# Variants of a nanobody against a bacterial class II aldolase/adducin family protein

The target was a bacterial class II aldolase/adducin family protein: MIDEGYIKFDSHWRQTGPLDNAEIESLNRWRRPLYDAGLIGHYEEHGIGFGNLSVRTAAQRQFIISGSQTGHLPDLGAEHYALVEDYDIDRNRVYSIGAREASSESMTHAAIYELDPEIGAVVHVHSEELWAGLKGSAATTDAEVAFGTPEMAQEFRRLFKETDFQKTGMAVMAGHDSGLVSTGSNLQEAAERILAIDAKFKR

The starting nanobody, numbered sequentially along its chain, was: QLQLVESGGGLVQAGGSMRLSCAASGSTSRTVSGWHRQAPGKQRELVAAIANDVTNYDDSVKGRFTISRDNTKNTVYLQMNSLKVEDTAVYYCARVRRQRRKKTYWGQGTQVTVSS

A model of the two together, with the target as the first chain:
Amino acid sequence: MIDEGYIKFDSHWRQTGPLDNAEIESLNRWRRPLYDAGLIGHYEEHGIGFGNLSVRTAAQRQFIISGSQTGHLPDLGAEHYALVEDYDIDRNRVYSIGAREASSESMTHAAIYELDPEIGAVVHVHSEELWAGLKGSAATTDAEVAFGTPEMAQEFRRLFKETDFQKTGMAVMAGHDSGLVSTGSNLQEAAERILAIDAKFKR
Amino acid sequence: QLQLVESGGGLVQAGGSMRLSCAASGSTSRTVSGWHRQAPGKQRELVAAIANDVTNYDDSVKGRFTISRDNTKNTVYLQMNSLKVEDTAVYYCARVRRQRRKKTYWGQGTQVTVSS
């Protein structure tokens, strides 16, 4: 099983035991509906996983994110999450701990968290219908900008300033096929937004 | 309606090379494409897959086979080098669409025969 994107940042991972179950409860509560809807998951026949989610902790510059190579699992344990303890966007670095290395999208999540302290959760999903149907009408990144790069951080800064992204919490990643982001003050808000839109497209 | 057409198969001597092509027509997905193979008496197995900027290979073909795609031609390729008799199989291209529900579309297959 591989992720549909590779790590493009300098990953400073200190391998530890699992995080505390209490710290990942909300992540698991909201990951399951996203998985059941097919917005997080894997292409079973091709061995490629997609999607990730994170929640801000009480500590400044920290968030808990789903680990790499977890898309094939319907349910995650605490051993499948990583705590990002710090990051440096300018130096393309992520510092994390846990039993699993942090998602290849960790820099993108970090960049979004830097836009607004009121953002408490970030959900990255894949859907061909939502991507095609919302591209251009929702806040949309430049098609030439790859995910997981410093240029993507600049794109989210642009979206926050120049589009309705701050208000809607929704973005289409035009340079990352089928990729979308939903944000919220908490995981419920971020997840429910994308699930509601997805339900409309499946109707 | 998505249709997949393989080409490029045939007979090749061990140690040789061959390139398979898979052209897609109709409404297309850019998410995941792959090559699978089925040898006589065996189950169909993944050979290589491509999604966005990542590739996934079966261990038996790593270093010998390369999957690539040309989005302007809506075509996926499998370059096969250092072919072995064990690579003899019918090769199928596949593409996954995840609209209302996940559906995998398969080509009709192309025979690759590697002679010693």
């Amino acid at each position: 099983m591989i992720d549909e994107g590779y790590i493009k940042f300098d990953s400073h991972w200190r391998q530890t035991g699992p995080l505390d179950n209490a710290e990942i409860e909300s992540l698991n509560r909201w990951r399951r509906p996203l998985y059941d809807a097919g917005l997080i998951g894997h292409y079973e026949e091709h061995g490629i996983g997609f999607g990730n989610l994170s929640v801000r902790t009480a500590a400044q510059r920290q968030f808990i994110i789903s680990g790499s190579q977890t898309g094939h699992l319907p349910d995650l344990g605490a051993e499948h999450y990583a705590l990002v303890e710090d990051y440096d966007i300018d130096r393309n670095r992520v510092y994390s701990i846990g039993a699993r290395e942090a998602s290849s999208e960790s820099m993108t999540h970090a960049a979004i968290y830097e836009l607004d302290p009121e953002i408490g959760a970030v959900v990255h999903v894949h859907s061909e219908e939502l991507w095609a149907g919302l591209k251009g009408s929702a806040a949309t990144t430049d098609a030439e900008v790859a995910f997981g790069t410093p240029e993507m951080a600049q794109e989210f800064r642009r979206l926050f300033k120049e589009t309705d992204f701050q208000k809607t919490g929704m973005a289409v990643m035009a340079g990352h096929d089928s990729g979308l982001v939903s944000t919220g003050s908490n995981l419920q808000e971020a997840a429910e937004r994308i699930l509601a839109i997805d339900a409309k497209f499946k109707r | 309606q998505l249709q997949l057409v393989e080409s490029g198969g045939g007979l090749v001597q061990a140690g040789g090379s061959m390139r398979l092509s898979c052209a897609a027509s109709g409404s297309t997905s850019r998410t995941v494409s792959g090559w699978h193979r089925q040898a006589p008496g065996k189950q169909r197995e993944l050979v290589a897959a491509i999604a966005n900027d990542v590739t996934n290979y079966d261990d038996s073909v790593k270093g010998r086979f390369t999957i690539s795609r040309d989005n302007t031609k809506n075509t996926v390729y499998l370059q096969m080098n250092s072919l072995k008799v064990e690579d003899t199989a019918v090769y199928y291209c596949a593409r996954v669409r995840r609209q209302r529900r996940k559906k995998t579309y398969w080509g009709q297959g192309t025979q690759v025969t590697v002679s010693s």

All structures and binding outcomes here were predicted, and none was tested by experiment.

## Ser33→Gly and Asn56→Asp

The main point about Ser33→Gly with Asn56→Asp was that the pair greatly weakened the predicted interaction. No reliable pose emerged. In CDR1, Ser33 had only grazed target His46, whereas Asn56 in CDR2 had hydrogen-bonded to that residue's backbone and packed against target Ile2. Aspartate lacks the amide's hydrogen-bond donor, a possible cause, although the edits were not separated.

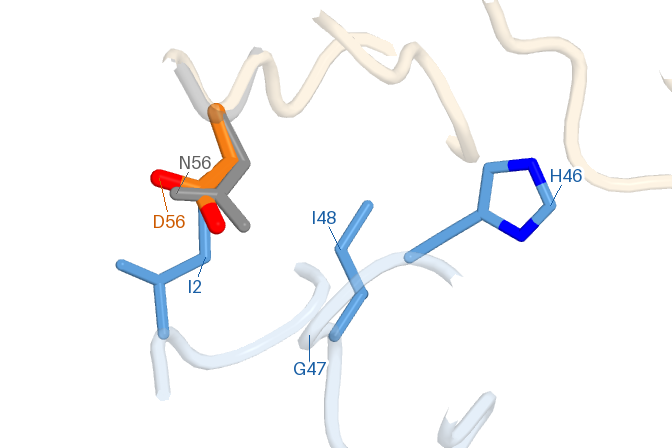
Asn56→Asp is laid onto the parent pose, with the old side chain gray, the new one orange, and target Ile2, His46, Gly47 and Ile48 blue. Dashes in these pictures mark polar contacts in a single prediction; some don't hold up in repeat predictions, and the text doesn't count them.

## Asn56→Tyr

Asn56→Tyr in the binder was expected to lower affinity sharply. The variant could not be placed with confidence, perhaps because a bulky ring could not reproduce the compact amide's fit between target Ile2 and the His46 backbone.

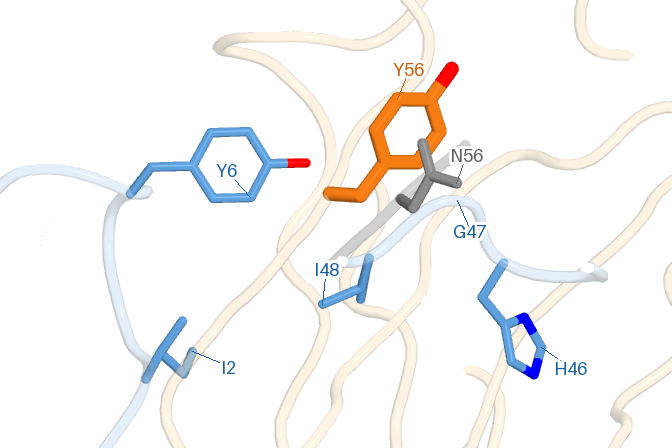
Asn56→Tyr is shown with target Ile2, Tyr6, His46 and Ile48.

## Val54→Ala

Val54→Ala was notable for hardly moving predicted binding. This CDR2 valine had rested against target Ile2, Glu4 and Gly5, of which alanine reached only Glu4. Binder Asp53 gained contact with target Tyr6, which may have compensated. The parent sequence was retained.

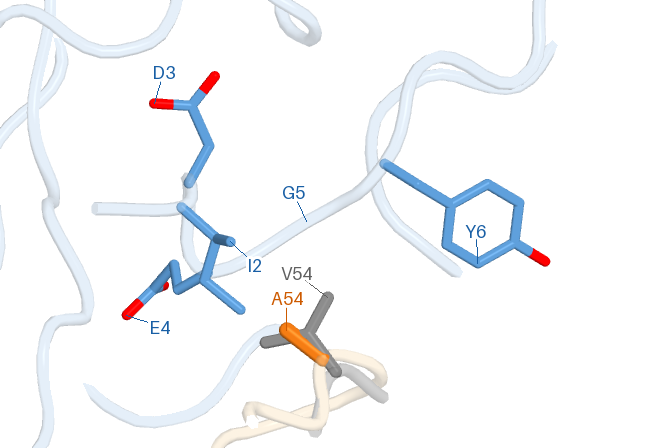
Val54→Ala is shown with the target segment from Ile2 to Tyr6.

## Ile50→Leu and Arg98→Lys

In the variant with Ile50→Leu and Arg98→Lys, the binder's modelled hold was essentially unchanged. Leu50 in CDR2 gave up only a marginal contact with target Ile48. In CDR3, Lys98 preserved arginine's packing against target Tyr43 and Phe50 and its hydrogen bond to the Gly38 backbone, as might be expected of another long, basic side chain. Neither edit was kept.

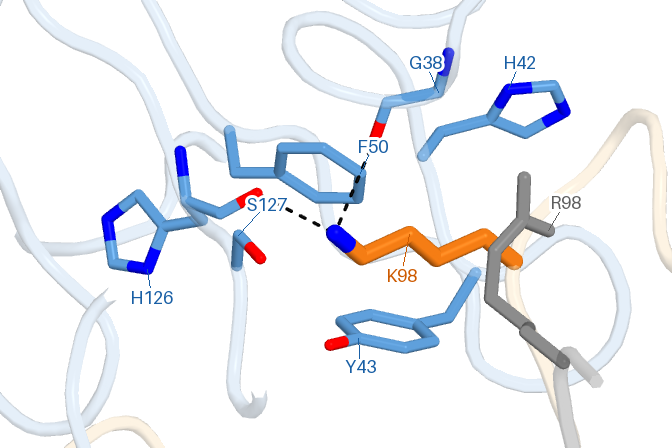
Arg98→Lys is shown near target Gly38, Tyr43, Phe50 and His126, with the parent laid onto the new pose.

## Gln99→Ile

The affinity predicted with Gln99→Ile roughly equalled that of the parent sequence. Glutamine in CDR3 had lain against target Glu129, and isoleucine touched Glu128 as well. Added hydrophobic surface apparently offered little beside these acidic helix residues, and the edit was set aside.

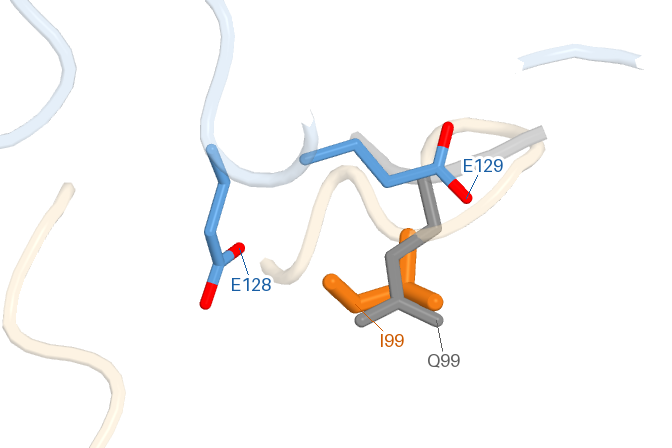
Gln99→Ile is shown with target Glu128 and Glu129.

## Ser33→Phe and Arg98→Lys

With Ser33→Phe and Arg98→Lys, the binder's computed hold loosened. No dependable pose was found. Because Lys98 had been tolerated in another pairing, suspicion fell on the large ring introduced near target His46, but Phe33 was never examined alone.

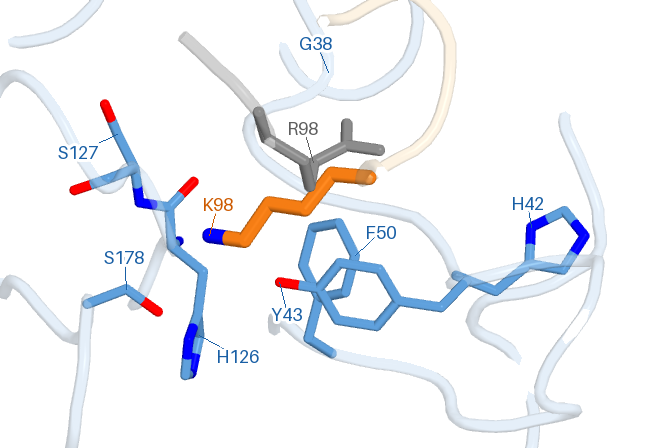
Arg98→Lys is laid onto the parent pose near target Gly38, Tyr43 and Phe50.

## Gly34→Asn

The essential point about Gly34→Asn was that it severely weakened the modelled interaction. This CDR1 glycine had just brushed target His46, and the variant had no convincing pose. A side chain here may have taken space that the histidine needed.

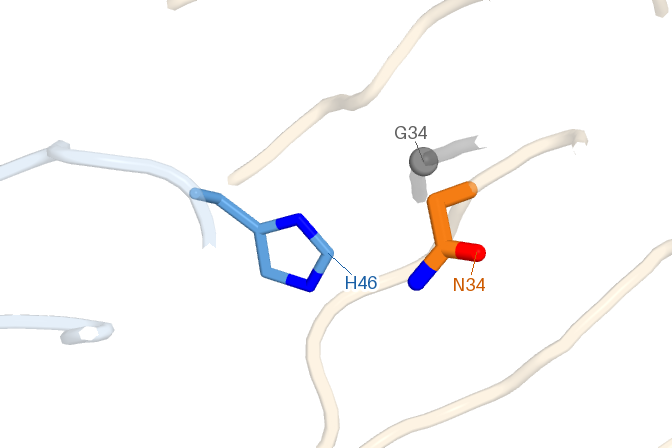
Gly34→Asn is shown with target His46.

## Arg98→Leu

Arg98→Leu was expected to leave affinity largely intact. Leucine lost the hydrogen bonds to target Gly38 and Glu128 but still lay against Tyr43 and Phe50. This suggested that covering those aromatic rings mattered more than positive charge. The parent sequence kept arginine.

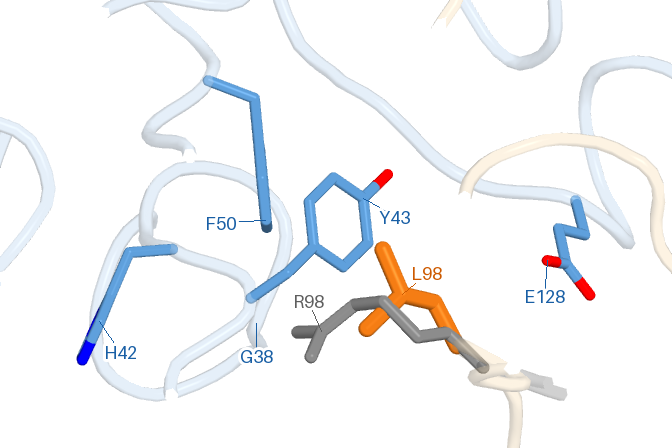
Arg98→Leu is shown with target Gly38, Tyr43, Phe50 and Glu128.

## Asn56→Arg and Arg98→Tyr

Asn56→Arg with Arg98→Tyr deserved attention because it greatly impaired predicted binding. Without a trustworthy pose, neither edit could be singled out. The result was nevertheless consistent with a need for asparagine beside the backbone of target His46.

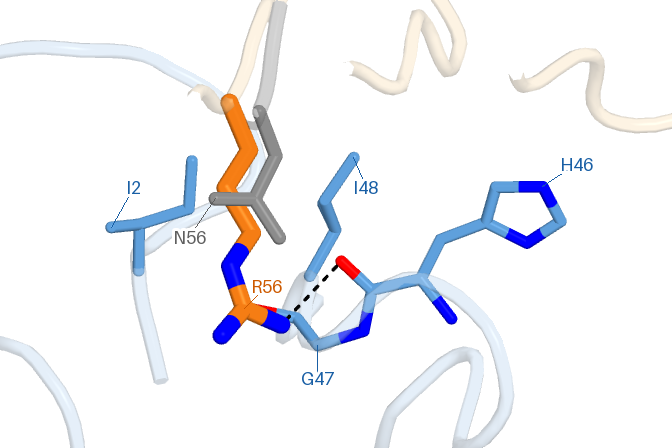
Asn56→Arg is shown with target Ile2, His46, Gly47 and Ile48.

## Gln99→Lys

In the Gln99→Lys variant, the predicted hold on the target stayed about the same. Lysine leaned on target Glu129 as glutamine had, but formed no salt bridge, which may explain why the complementary charge added nothing. The edit was not carried forward.

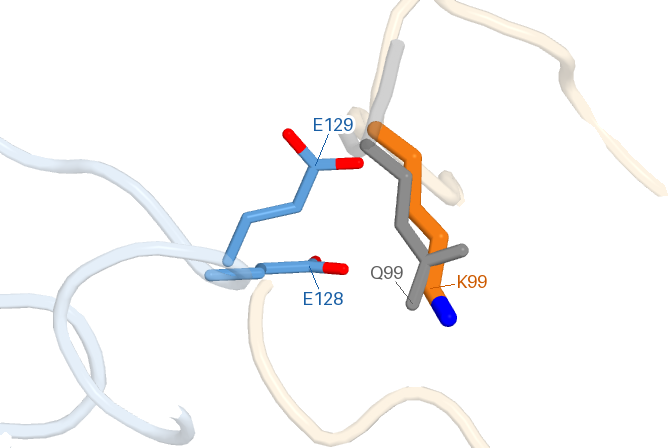
Gln99→Lys is shown with target Glu128 and Glu129.

## Ser33→Tyr and Asn52→His

The computed affinity with Ser33→Tyr and Asn52→His fell far below that of the parent sequence. In CDR2, Asn52 had hydrogen-bonded to target Glu4 and the Asp177 backbone. Disturbing these bonds or crowding target His46 with Tyr33 could have been responsible, but no reliable pose was available to decide.

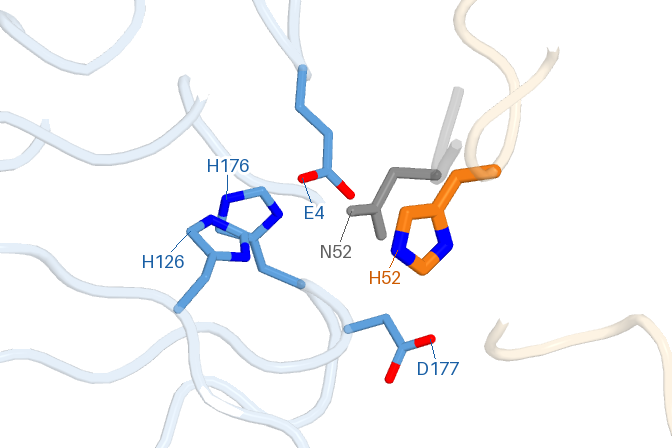
Asn52→His is shown with target Glu4, His126, His176 and Asp177.

## Gly34→Gln

With Gly34→Gln, the modelled hold loosened drastically. The binder again lacked a credible pose. Glutamine's extra flexibility offered no rescue, supporting the inference that room beside target His46 was scarce.

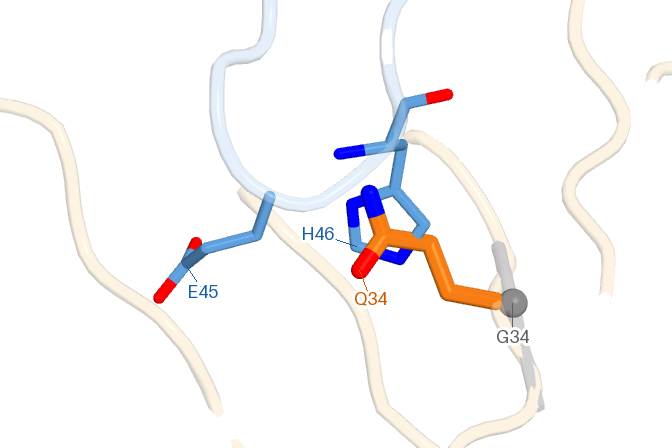
Gly34→Gln is laid onto the parent pose near target Glu45 and His46.

## Gln99→Val and Lys102→Gln

The main point about Gln99→Val with Lys102→Gln was that the pair strengthened the predicted interaction. Val99 maintained the contact with target Glu129. Further along CDR3, Gln102 exchanged lysine's salt bridge to target Glu45 for hydrogen bonds to the His42 and Glu44 backbones and packing against Tyr43. Binder Arg97 also gained a salt bridge to target Glu128.

A neutral amide is well suited to binding a loop's main chain, although the gain could not be assigned to either edit. This variant became the parent sequence.

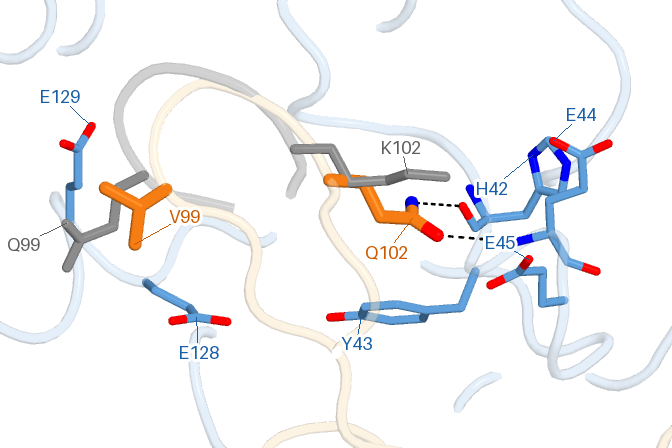
Lys102→Gln and Gln99→Val are shown with target His42 to Glu45, Glu128 and Glu129.

## Arg97→His and Arg98→Ile

Arg97→His and Arg98→Ile together were expected to lower affinity. His97 scarcely reached target Glu128, forfeiting the salt bridge. Ile98 retained target Tyr43 but lost arginine's hydrogen bonds and, unlike the earlier leucine, also lost Phe50. Either edit could have contributed, and both were dropped.

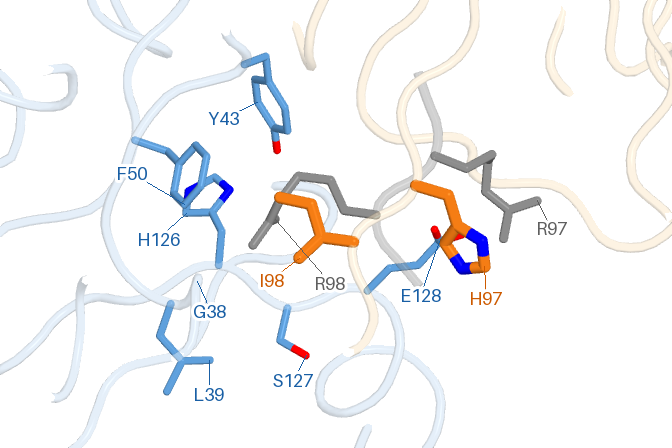
Arg98→Ile and Arg97→His are shown with target Gly38, Tyr43, Phe50 and Glu128.

## Asn52→Tyr and Val99→Gln

Asn52→Tyr with Val99→Gln deserved attention because it improved predicted binding. Tyr52 kept the packing against target His176 and Asp177 and extended it to Glu4, Tyr43 and His126, hydrogen-bonding to the last two. The restored Gln99 only skimmed target Glu128.

The contacts pointed to tyrosine, whose ring and hydroxyl could bridge several target segments, although no variant isolated it. Both edits entered the parent sequence.

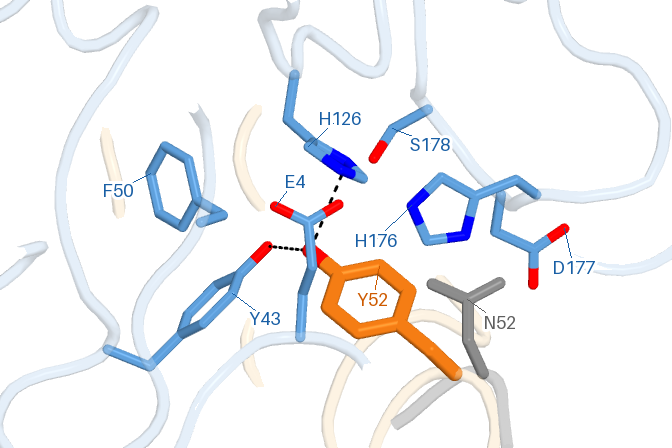
Asn52→Tyr is shown with target Glu4, Tyr43, His126, His176 and Asp177.

## Arg30→Tyr

In the Arg30→Tyr variant, the binder's computed hold was stronger. The contacts did not explain why. This CDR1 arginine had formed a salt bridge with target Asp177, whereas tyrosine made no lasting contact, and binder Tyr52 lost its hydrogen bond to target Tyr43. The edit was carried forward.

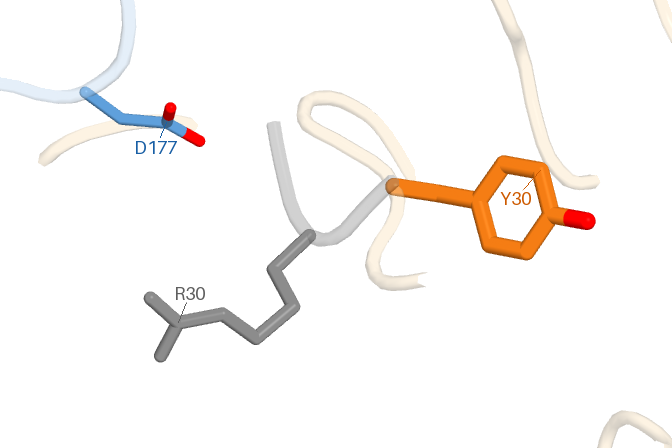
Arg30→Tyr is shown with target Asp177.

## Asn56→Ser and Gln102→Gly

The affinity predicted with Asn56→Ser and Gln102→Gly trailed that of the parent sequence by a wide margin. The shorter Ser56 still touched target Ile2 but no longer bonded to the His46 backbone, while Gly102 lost contact with target His42 and Tyr43. Binder His36 also lost its hydrogen bond to target His46. Releasing one loop at several points probably accounted for the decline, and neither edit was kept.

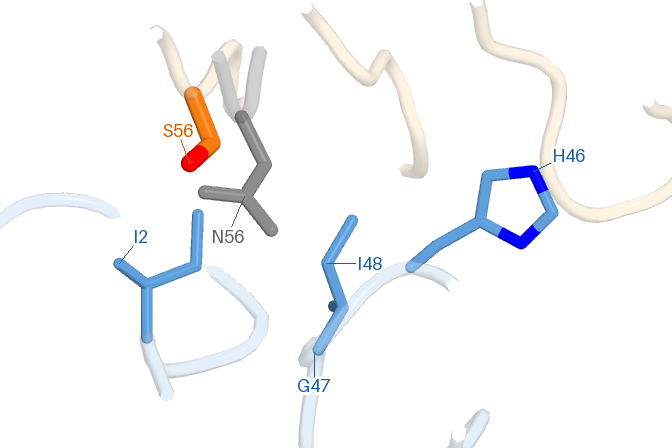
Asn56→Ser is shown with target Ile2, His46, Gly47 and Ile48.

## Gly34→Arg

With Gly34→Arg, the predicted hold loosened greatly. Like asparagine and glutamine at this position, arginine left no well-defined pose, again suggesting crowding at target His46.

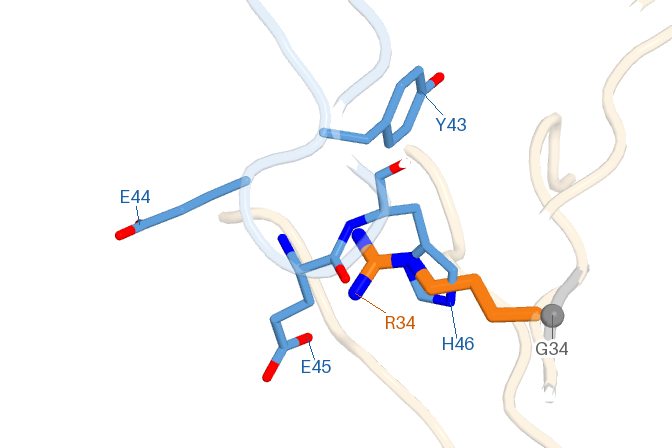
Gly34→Arg is laid onto the parent pose near target Tyr43 to His46.

## The final sequence and the target's preferences

The highest-ranked design carried Arg30→Tyr, Asn52→Tyr and Lys102→Gln, and was predicted to bind far better than the starting nanobody: QLQLVESGGGLVQAGGSMRLSCAASGSTSYTVSGWHRQAPGKQRELVAAIAYDVTNYDDSVKGRFTISRDNTKNTVYLQMNSLKVEDTAVYYCARVRRQRRQKTYWGQGTQVTVSS

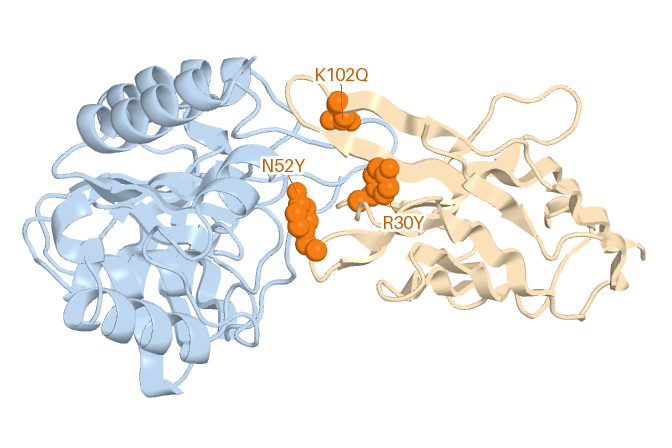
The final complex is shown with the target pale blue, the binder pale orange, and side chains that differ from the start as orange spheres.

The predictions favored a binder that gripped the target loop from His42 to His46. Target Tyr43 was surrounded by binder Thr31, Val32, Tyr52, Val96, Arg98 and Gln102, while target His46 lay against binder Val32, His36, Leu46 and Ala49. Two neutral amides, binder Asn56 and Gln102, hydrogen-bonded to the loop's backbone. The best variants had tyrosine at binder position 52, reaching from this loop to target His176 and Asp177, and position 98 accepted arginine, lysine or leucine, each covering target Tyr43 and Phe50.

Elsewhere in the binder, position 99 was permissive, position 54 tolerated alanine, and Tyr30 was favored for no evident reason. The predictions argued most clearly against replacing Gly34 with a sizeable residue or giving up Asn56. Evidence from paired edits also cautioned against aromatic rings at position 33 and against replacing Arg97 and Arg98 together. Although the site was rich in acidic residues, close packing and backbone hydrogen bonds appeared to count for more than added positive charge.